An arginine near the end of a helix, with an acidic residue just before it and another close behind, is the most distinctive feature of this site on a DUF1871 family protein from Novosphingobium. Another helix and a loop carrying hydrophobic side chains complete the surface.

The target, possibly a single domain of that protein: MIQIVLHWAWDPIGVRGIENAADEYDMYAPQVLKLLEADAPTDEIATYLTRVVRDRIELPSNPDRDHDVAAMLRQLYAIDR

The starting antibody Fv: VH: QVQLVQSGAEVKKPGASVKVSCRASGYTLTNDLIHWVRQAPGQGLEWMGWSYTDSGQANYTQKFQGRVTLTTDTSINTAYMELSRLRPDDTAVYYCARNMKVGRRSYFFDPWGQGTLVTVSS VL: QSVLTQPPSASGSPGQSVTISCTGTSNDPDLLNYISWYQHHPGKAPKLMIYEVSKRPSGVPDRFSGSKSGNTASLTVSGLQAEDEADYYCNSKLHLARIVFGGGTKLTVL

The predicted pose of the binder on its target:
Amino acid sequence: MIQIVLHWAWDPIGVRGIENAADEYDMYAPQVLKLLEADAPTDEIATYLTRVVRDRIELPSNPDRDHDVAAMLRQLYAIDR
Amino acid sequence: QVQLVQSGAEVKKPGASVKVSCRASGYTLTNDLIHWVRQAPGQGLEWMGWSYTDSGQANYTQKFQGRVTLTTDTSINTAYMELSRLRPDDTAVYYCARNMKVGRRSYFFDPWGQGTLVTVSS
Amino acid sequence: QSVLTQPPSASGSPGQSVTISCTGTSNDPDLLNYISWYQHHPGKAPKLMIYEVSKRPSGVPDRFSGSKSGNTASLTVSGLQAEDEADYYCNSKLHLARIVFGGGTKLTVL
């Protein structure tokens, strides 16, 4: 679930649907899972995603996208529990 | 046996555009990323961006955003780099290179094209 | 921002060994784990010599080797030959938006 959301909905690089890049963001799924398991608020998950884009991927931030993706992750995690 | 063969040298005036081709031989351009890298005289290698062979998806460095277009025509097994509003400091050898992936994060360039000299002068 | 720093030149006599360094300016632990090295004779296509720090592609002589220690990756050319005179570039690709080349090292065979 988390890996699919990062590839299709988040995708700060623009690689969605590229088979050889489907795992581009998989290294961030474990920390997202930890935050979801801790019932972290949307803003905390969004801050993590924004920090990844700025510090690891080195692209300009998009806080609105990161917030929307964080909210989506929380909603899906609550359903799929 | 697997090769990328590029179009010939170009001489352009400032303000013009150039379109460099990169034809794959010995394999088919599908589900693949083609990178473009240039080298100005006396300088090192500078990554410009990539395009995906099966769609219009591409990624460029900010330096070239708005001036570069990277495309692929899979029907003739060829990738293209077009650079517009040329300046004298765009004089460089332009290379295409195939993105290779081994495992999760081991990406490298193999093969490279032979390079295309683009000279921009009045 | 991530930068890879190489010495601008290196030299050795035939039969000697030469080591070319590639130092990251970022403390990103992954920056050097996926270093590749390219040999470039001017007028020709660059050629992959080493990928994933220390792996050689088929057809590259075993006198080319790669390693890393701390924040520095190294390319070592042993048994130096005249045809090894070229430019050498390290490259790191952390993400498909974050591709970094070193400044290049001109290797001269004396």
């Amino acid at each position: 679930m988390i890996q699919i959301v990062l590839h299709w909905a988040w995708d700060p690089i623009g690689v969605r649907g590229i088979e050889n890049a489907a795992d581009e963001y998989d290294m961030y799924a474990p920390q997202v899972l930890k935050l979801l398991e801790a019932d972290a608020p949307t803003d905390e998950i969004a801050t993590y995603l924004t920090r990844v884009v700025r510090d690891r991927i080195e692209l300009p931030s998009n806080p609105d996208r990161d917030h929307d993706v964080a909210a989506m992750l929380r909603q899906l995690y609550a359903i799929d529990r | 046996q697997v090769q990328l063969v590029q179009s010939g040298a170009e001489v352009k005036k400032p303000g013009a555009s150039v379109k460099v081709s990169c034809r794959a031989s010995g394999y088919t351009l599908t589900n693949d990323l083609i990178h473009w890298v240039r080298q100005a005289p006396g300088q090192g290698l500078e990554w410009m961006g990539w395009s995906y062979t099966d769609s219009g998806q591409a990624n460029y460095t900010q330096k070239f955003q708005g001036r570069v277009t990277l495309t692929t025509d899979t029907s003739i097994n060829t990738a293209y780099m077009e650079l517009s509003r040329l300046r004298p400091d765009d004089t460089a050898v332009y290379y295409c290179a195939r993105n290779m992936k081994v495992g999760r994060r081991s990406y490298f360039f193999d093969p490279w094209g032979q390079g295309t000299l683009v000279t921009v002068s009045s | 921002q991530s930068v890879l720093t190489q010495p601008p030149s290196a030299s050795g006599s035939p039969g000697q060994s030469v080591t070319i360094s590639c130092t990251g300016t970022s403390n990103d632990p992954d920056l050097l784990n996926y270093i590749s090295w390219y040999q470039h004779h001017p007028g020709k296509a660059p050629k992959l010599m080493i990928y994933e720090v220390s792996k050689r592609p088929s057809g590259v002589p075993d006198r080319f080797s790669g390693s890393k220690s701390g924040n520095t990756a190294s390319l070592t050319v042993s048994g130096l030959q005249a045809e090894d005179e070229a430019d050498y570039y390290c490259n790191s690709k952390l993400h498909l938006a974050r591709i970094v080349f070193g400044g290049g090292t001109k290797l001269t065979v004396l």

All structures here are predicted, and every verdict on binding comes from evaluating those models rather than from experiment. Numbering is sequential along each chain; antibody residues are marked VH or VL, and unmarked residues are the target's. At the outset, CDR-H2 covers the Ile13–Ile18 loop, CDR-H3 reaches from Asn20 to Met27, CDR-L1 faces Arg56, and CDR-L3 lies between the helices.

The first mutant is VH p.Leu33Tyr / VL p.Leu96Ala. VH Leu33 grazes Ile18, while VL Leu96 rests against Glu24 and hydrogen-bonds to it through its main chain. The mutant badly underperforms the starting design in silico. No reliable complex emerges, so crowding by tyrosine and lost packing with alanine are only guesses.

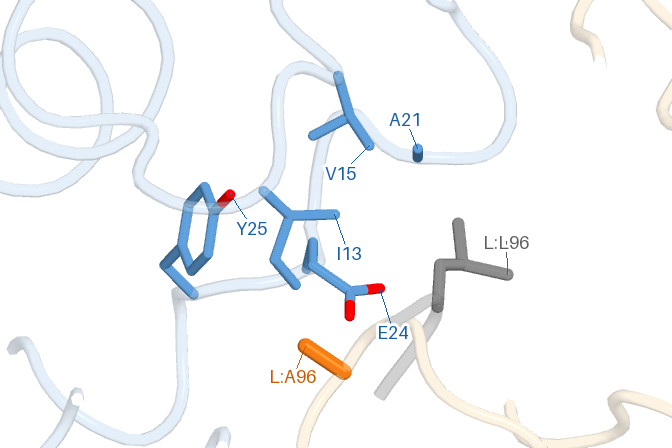
VL p.Leu96Ala near Ile13, Val15 and Glu24, laid onto the earlier pose, with the old side chain gray, the new one orange and the target blue. Only one of the repeated predictions is pictured each time, with dashes for its possible hydrogen bonds; the discussion ignores those that don't recur across predictions.

VH p.Leu33Ile / VH p.Gln57Tyr / VL p.Ala97Ile alters the light touch on Ile18, a glutamine that lies against Ile18 and bonds to the Gly14 and Arg16 backbone, and an alanine against Ile13 and Leu59. This is computed to be strongly unfavorable. Both isoleucines make hydrophobic contact, but the tyrosine only brushes Gly14, suggesting that the amide's backbone bonds are missed.

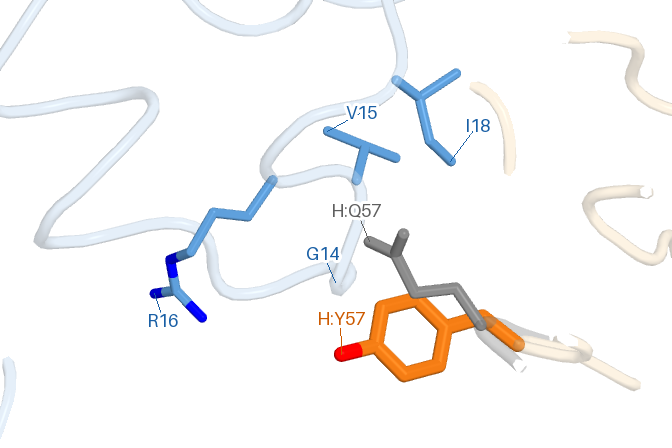
VH p.Gln57Tyr beside Gly14, Arg16 and Ile18.

In VH p.Tyr52Trp / VH p.Arg104Lys / VH p.Tyr107Phe, the old residues respectively cover Ile18, pair with Asp26 and bond to the Asn20 backbone. The mutant is less likely to bind, by the model. Tryptophan still covers Ile18, but lysine loses the salt bridge and phenylalanine, lacking a hydroxyl, loses the hydrogen bond. Any of these changes could contribute.

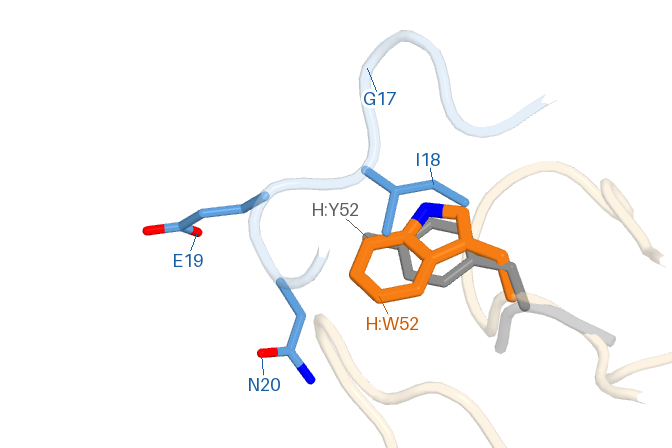
VH p.Tyr52Trp beside Ile18 and Asn20.

VH p.Leu33Asn / VL p.Asp30Pro replaces the leucine skimming Ile18 and an aspartate salt-bridged to Arg56. The pair is expected to hurt. Asparagine stays marginal and proline scarcely reaches Arg56, so the missing carboxylate is a plausible cause.

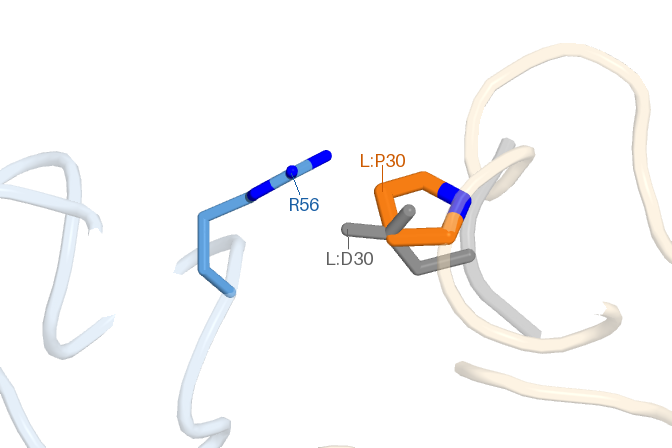
VL p.Asp30Pro beside Arg56.

VH p.Asp54Asn / VL p.Leu96Ile / VL p.Ala97Arg / VL p.Ile99Ser changes the leucine on Glu24, the alanine on Ile13 and Leu59, and two residues without stable contacts. It underperforms by a wide margin in silico. Isoleucine keeps the Glu24 contacts, but arginine gives up Ile13 and VL His95 leaves Met27. A long, charged side chain may fit this hydrophobic patch poorly.

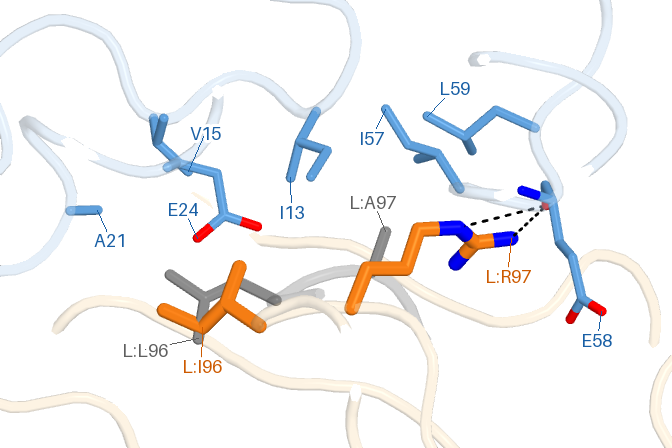
VL p.Leu96Ile / VL p.Ala97Arg near Ile13, Glu24 and Leu59.

Next comes VH p.Asn31Gly / VH p.Arg104Pro / VL p.Asp28Glu / VL p.Arg98Asn. VH Asn31 grazes Glu19 and Asn20, VH Arg104 pairs with Asp26, VL Asp28 pairs with Arg56, and VL Arg98 binds Glu58 and the Arg56 backbone. The mutant outperforms the start in silico and becomes the running best. Glutamate keeps the Arg56 bridge, and asparagine bonds to the Ile57 and Glu58 backbone. Both arginines' salt bridges are gone, so they appear dispensable, though no single substitution can be credited.

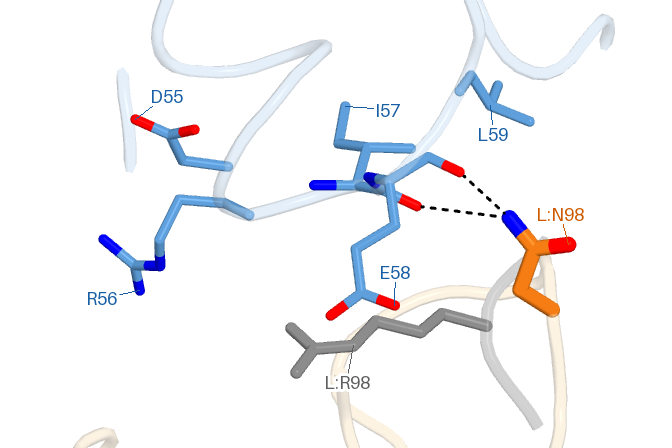
VL p.Arg98Asn beside Arg56, Ile57 and Glu58.

On that background, VH p.Gly31Glu / VL p.Asn27Leu / VL p.Glu28Asp changes a glycine skimming Asn20, an asparagine without steady contact and the glutamate paired with Arg56. It is computed to be neutral and is not kept. VH Glu31 adds a main-chain bond to Asn20 and aspartate preserves the bridge, suggesting either acid serves.

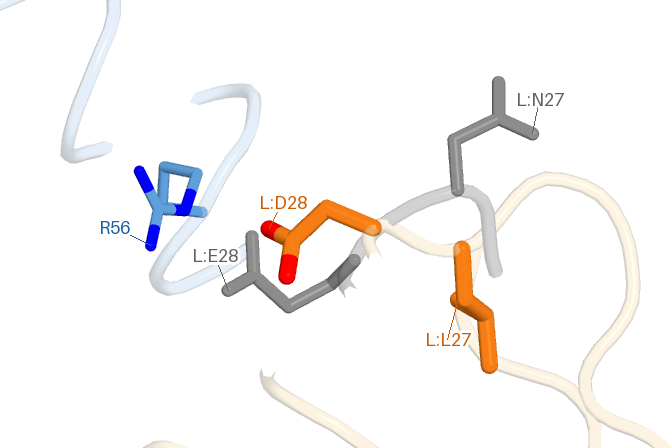
VL p.Glu28Asp / VL p.Asn27Leu near Arg56.

VH p.Gly31Leu / VH p.Tyr52Leu / VH p.Tyr107Asp / VL p.Glu28Leu replaces that glycine, the ring on Ile18, a tyrosine now bonding to both Asn20 and Glu24, and the Arg56 partner. The model finds it far less likely to bind. Leucines still touch Ile18 and Arg56, but the salt bridge is lost and VH Asp107 makes no lasting contact. An acid is probably unwelcome near Glu24.

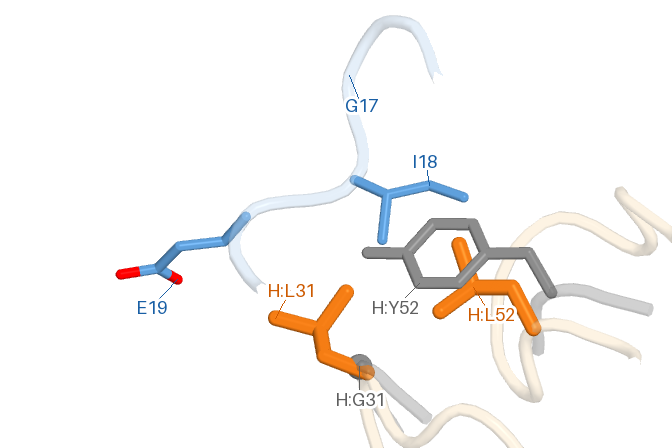
VH p.Tyr52Leu / VH p.Gly31Leu near Ile18 and Glu19.

VH p.Tyr52Val / VH p.Pro104Tyr / VL p.His95Val alters the Ile18 cover, a proline brushing Asp23, and a histidine that nestles among Ile13, Met27 and Ile57 while bonding to Glu24 and Tyr28. It is expected to hurt severely. VH Val52 still meets Ile18 and the new tyrosine leans on Asp23, but VL Val95 makes only glancing contacts. It seems too short for the pocket and offers no side-chain hydrogen bonds.

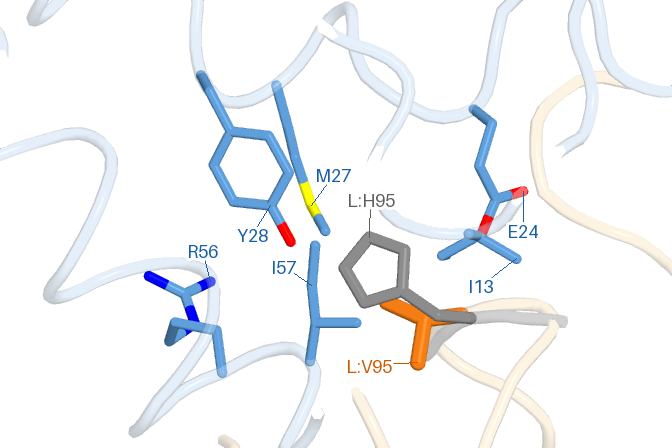
VL p.His95Val among Ile13, Glu24, Tyr28 and Ile57.

VH p.Tyr52Gly / VH p.Tyr107Trp / VL p.His95Tyr revisits the Ile18 cover, the Asn20 and Glu24 partner, and the pocket histidine. The combination is computed to be highly unfavorable. Glycine hardly reaches Ile18, tryptophan finds no stable partner, and VL Tyr95 bonds to Tyr28 but not Glu24. An aromatic ring alone apparently cannot reproduce the imidazole's bonding.

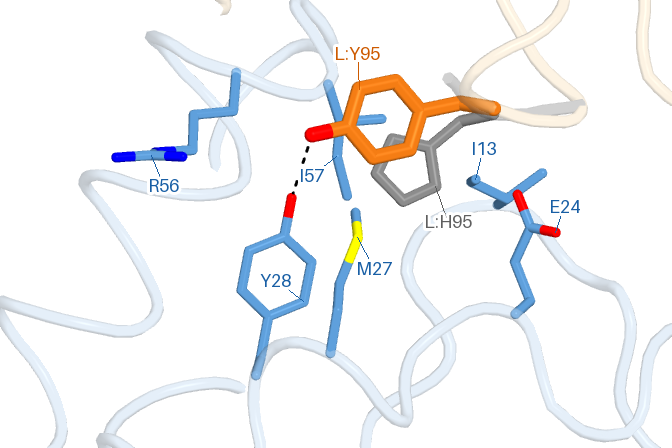
VL p.His95Tyr among Glu24, Met27, Tyr28 and Ile57.

VH p.Tyr52Arg / VH p.Gln57Trp / VL p.Glu28Tyr replaces the ring on Ile18, the amide holding Gly14 and Arg16, and the acid on Arg56. It greatly underperforms in silico. Arginine takes over those backbone bonds, tryptophan bonds to the Ile13 backbone, and tyrosine turns to Glu58. These gains perhaps cannot offset losing the Arg56 bridge and the contact of VH Trp50 with Ile18.

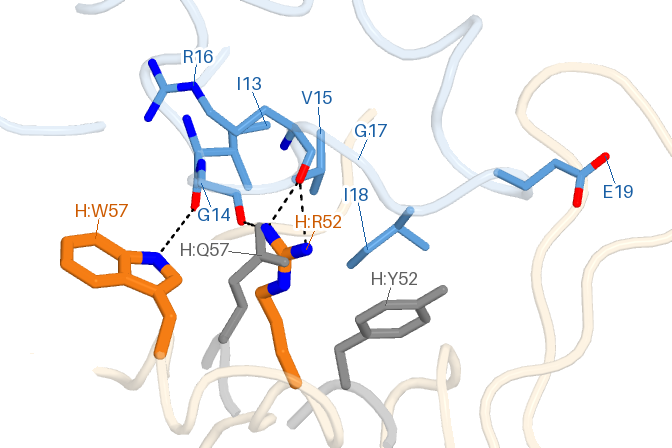
VH p.Tyr52Arg / VH p.Gln57Trp along Ile13, Gly14, Arg16 and Ile18.

In VH p.Ala58Thr / VL p.Glu28Asp / VL p.Lys93Ile, only the glutamate has a steady partner, Arg56. The mutant is more likely to bind, by the model, and becomes the running best. Aspartate keeps the bridge and the other two remain out of contact, so the contacts do not explain the gain.

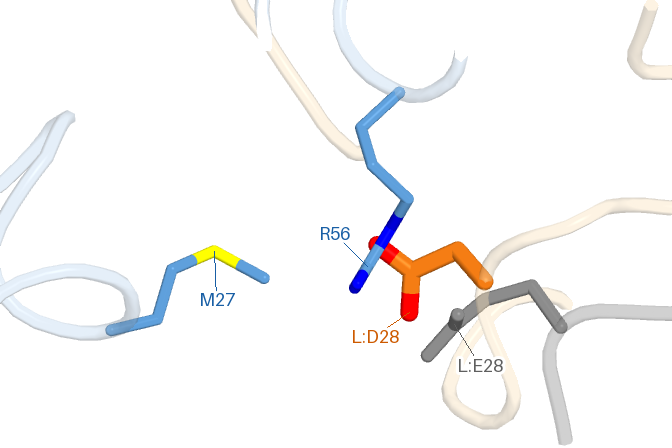
VL p.Glu28Asp near Arg56 and Met27.

VH p.Gly31Glu / VL p.Asn27Leu follows, with the glycine grazing Asn20 and the asparagine now bonded to the Asp55 backbone. It performs about the same in silico and is set aside. Leucine rests against Asp55, and glutamate sits near the like-charged Glu19. Both positions seem tolerant, unless their effects cancel.

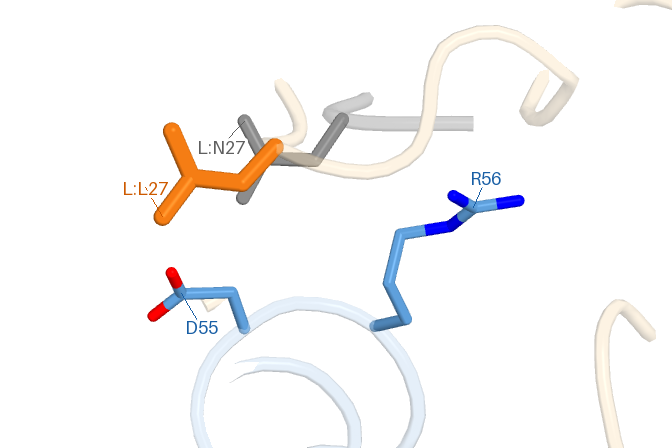
VL p.Asn27Leu beside Asp55 and Arg56.

VH p.Tyr52Arg / VL p.His95Tyr exchanges the ring on Ile18 and the histidine bonded to Glu24 and Tyr28. Binding is far less likely, by the model. The complex cannot be placed reliably, which leaves no contacts to interpret, though both substitutions fared poorly in earlier combinations.

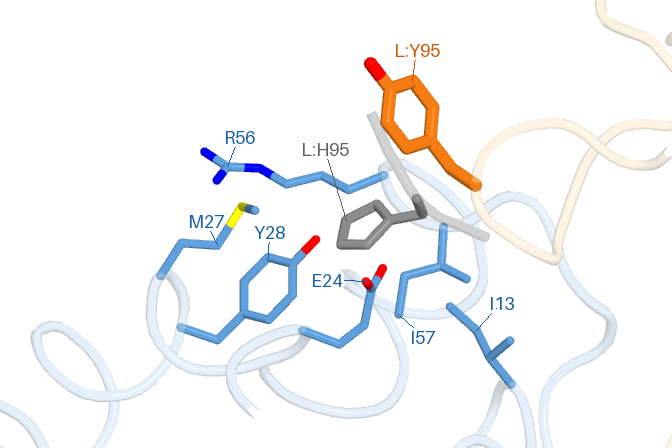
VL p.His95Tyr with Ile13, Glu24, Tyr28 and Ile57.

VH p.Asn59Tyr / VH p.Asn99Met replaces one asparagine bonded to the Ile13 backbone and another without steady contact. The pair is expected to help and enters the running best. Tyrosine settles against Leu59, VL Pro29 and VL Asp30 engage Arg56, and VL Leu96 reaches Val15. Extra hydrophobic burial is a reasonable explanation, although the methionine, which makes no stable contact, could act indirectly.

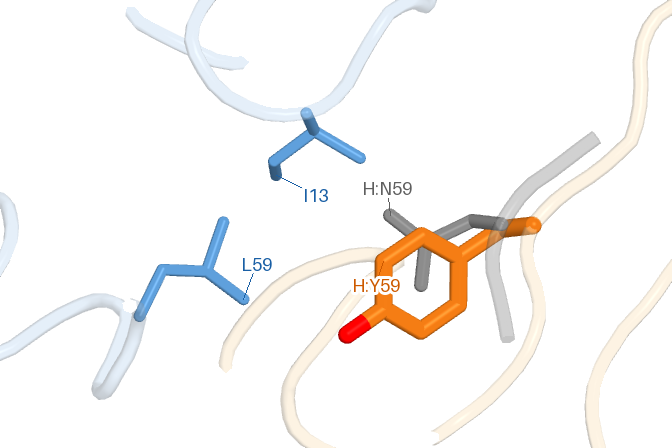
VH p.Asn59Tyr beside Ile13 and Leu59.

VH p.Tyr52Thr / VH p.Pro104Gly / VL p.Ser26Gln / VL p.Asn98Gly changes the Ile18 cover, residues brushing Asp23 and Glu58, and an asparagine that now lies along Ile57 and bonds to Glu58 and the Arg56 backbone. The computed effect is very unfavorable. Threonine still meets Ile18, but VL Gly98 loses its hold and CDR-H3 contacts with Glu24 and Met27 disappear. The glycines may also loosen their loops.

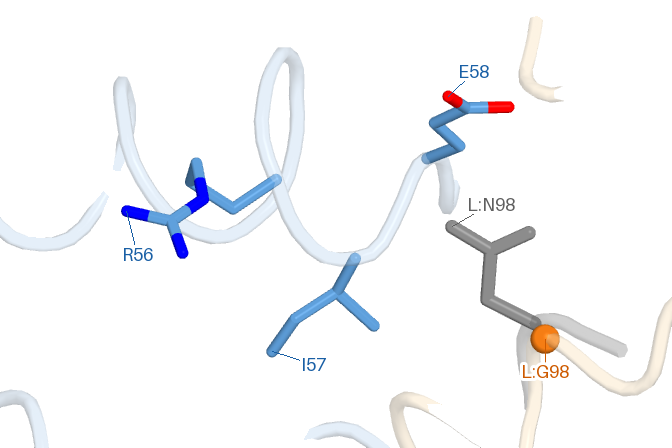
VL p.Asn98Gly beside Arg56, Ile57 and Glu58.

VH p.Ser55Asn / VH p.Pro104Arg / VL p.Ala97Arg alters a serine without steady contact, the proline near Asp23 and the alanine on Ile13 and Leu59. It is expected to hurt greatly. The Asp26 bridge returns and VL Arg97 touches Ile13, Ile57 and Leu59, but CDR-L1 loses packing against Asp55 and Arg56. Bulk at VL position 97 may displace its neighbors.

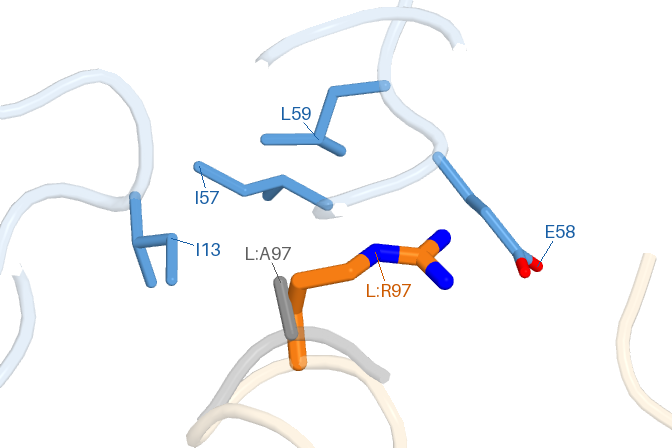
VL p.Ala97Arg among Ile13, Ile57 and Leu59.

VL p.Pro29Trp / VL p.Asn98Tyr replaces the proline against Arg56 and the asparagine spanning Arg56 to Glu58. The mutant underperforms heavily in silico. The rings contact Arg56 and Glu58 respectively, but the Arg56 backbone bond vanishes, as do the bonds from VL Ser2 to Glu58. This edge may lack room for them.

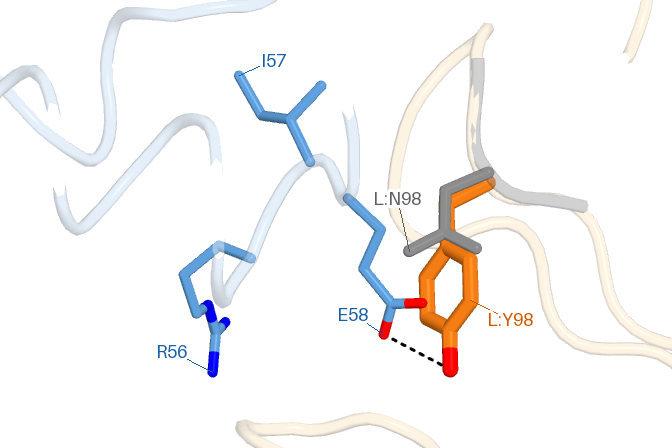
VL p.Asn98Tyr beside Arg56, Ile57 and Glu58.

The best design overall therefore carries VH p.Asn31Gly / VH p.Ala58Thr / VH p.Asn59Tyr / VH p.Asn99Met / VH p.Arg104Pro / VL p.Lys93Ile / VL p.Arg98Asn, with VL Asp28 restored. It far outperforms the start in silico, and its interface is confidently predicted.

Its sequence: VH: QVQLVQSGAEVKKPGASVKVSCRASGYTLTGDLIHWVRQAPGQGLEWMGWSYTDSGQTYYTQKFQGRVTLTTDTSINTAYMELSRLRPDDTAVYYCARMMKVGPRSYFFDPWGQGTLVTVSS VL: QSVLTQPPSASGSPGQSVTISCTGTSNDPDLLNYISWYQHHPGKAPKLMIYEVSKRPSGVPDRFSGSKSGNTASLTVSGLQAEDEADYYCNSILHLANIVFGGGTKLTVL

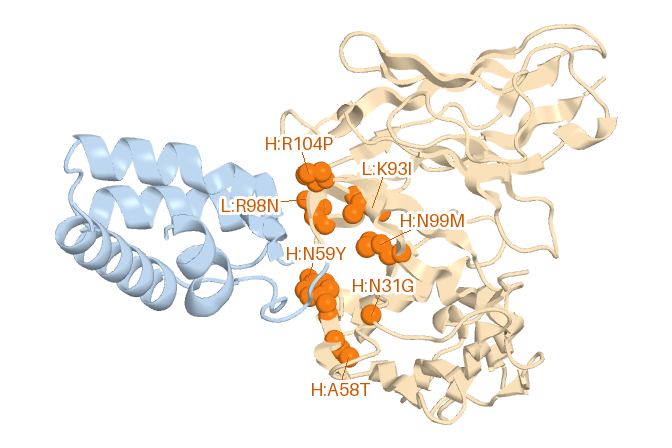
The final complex, with the target pale blue, the binder pale orange and side chains that differ from the start as orange spheres.

Bearing in mind that no substitution was tested alone, the predictions favor histidine at VL 95, bonding to Glu24 and Tyr28, followed by leucine and a small alanine against Val15, Ile13 and Leu59. They favor acids at VL 28 and 30 for Arg56, and a compact amide at VL 98 for the adjoining backbone. On VH, they favor tyrosine at 52 beside VH Trp50 over Ile18, glutamine at 57 for the Gly14 and Arg16 backbone, and tyrosines at 59 for Leu59 and 107 for Glu24. VH Lys101, paired with Asp23, was never varied. The models argue against replacing the histidine or VH Tyr52, enlarging VL Ala97, and trading well-placed hydrogen bonds or the Arg56 salt bridges for bulk.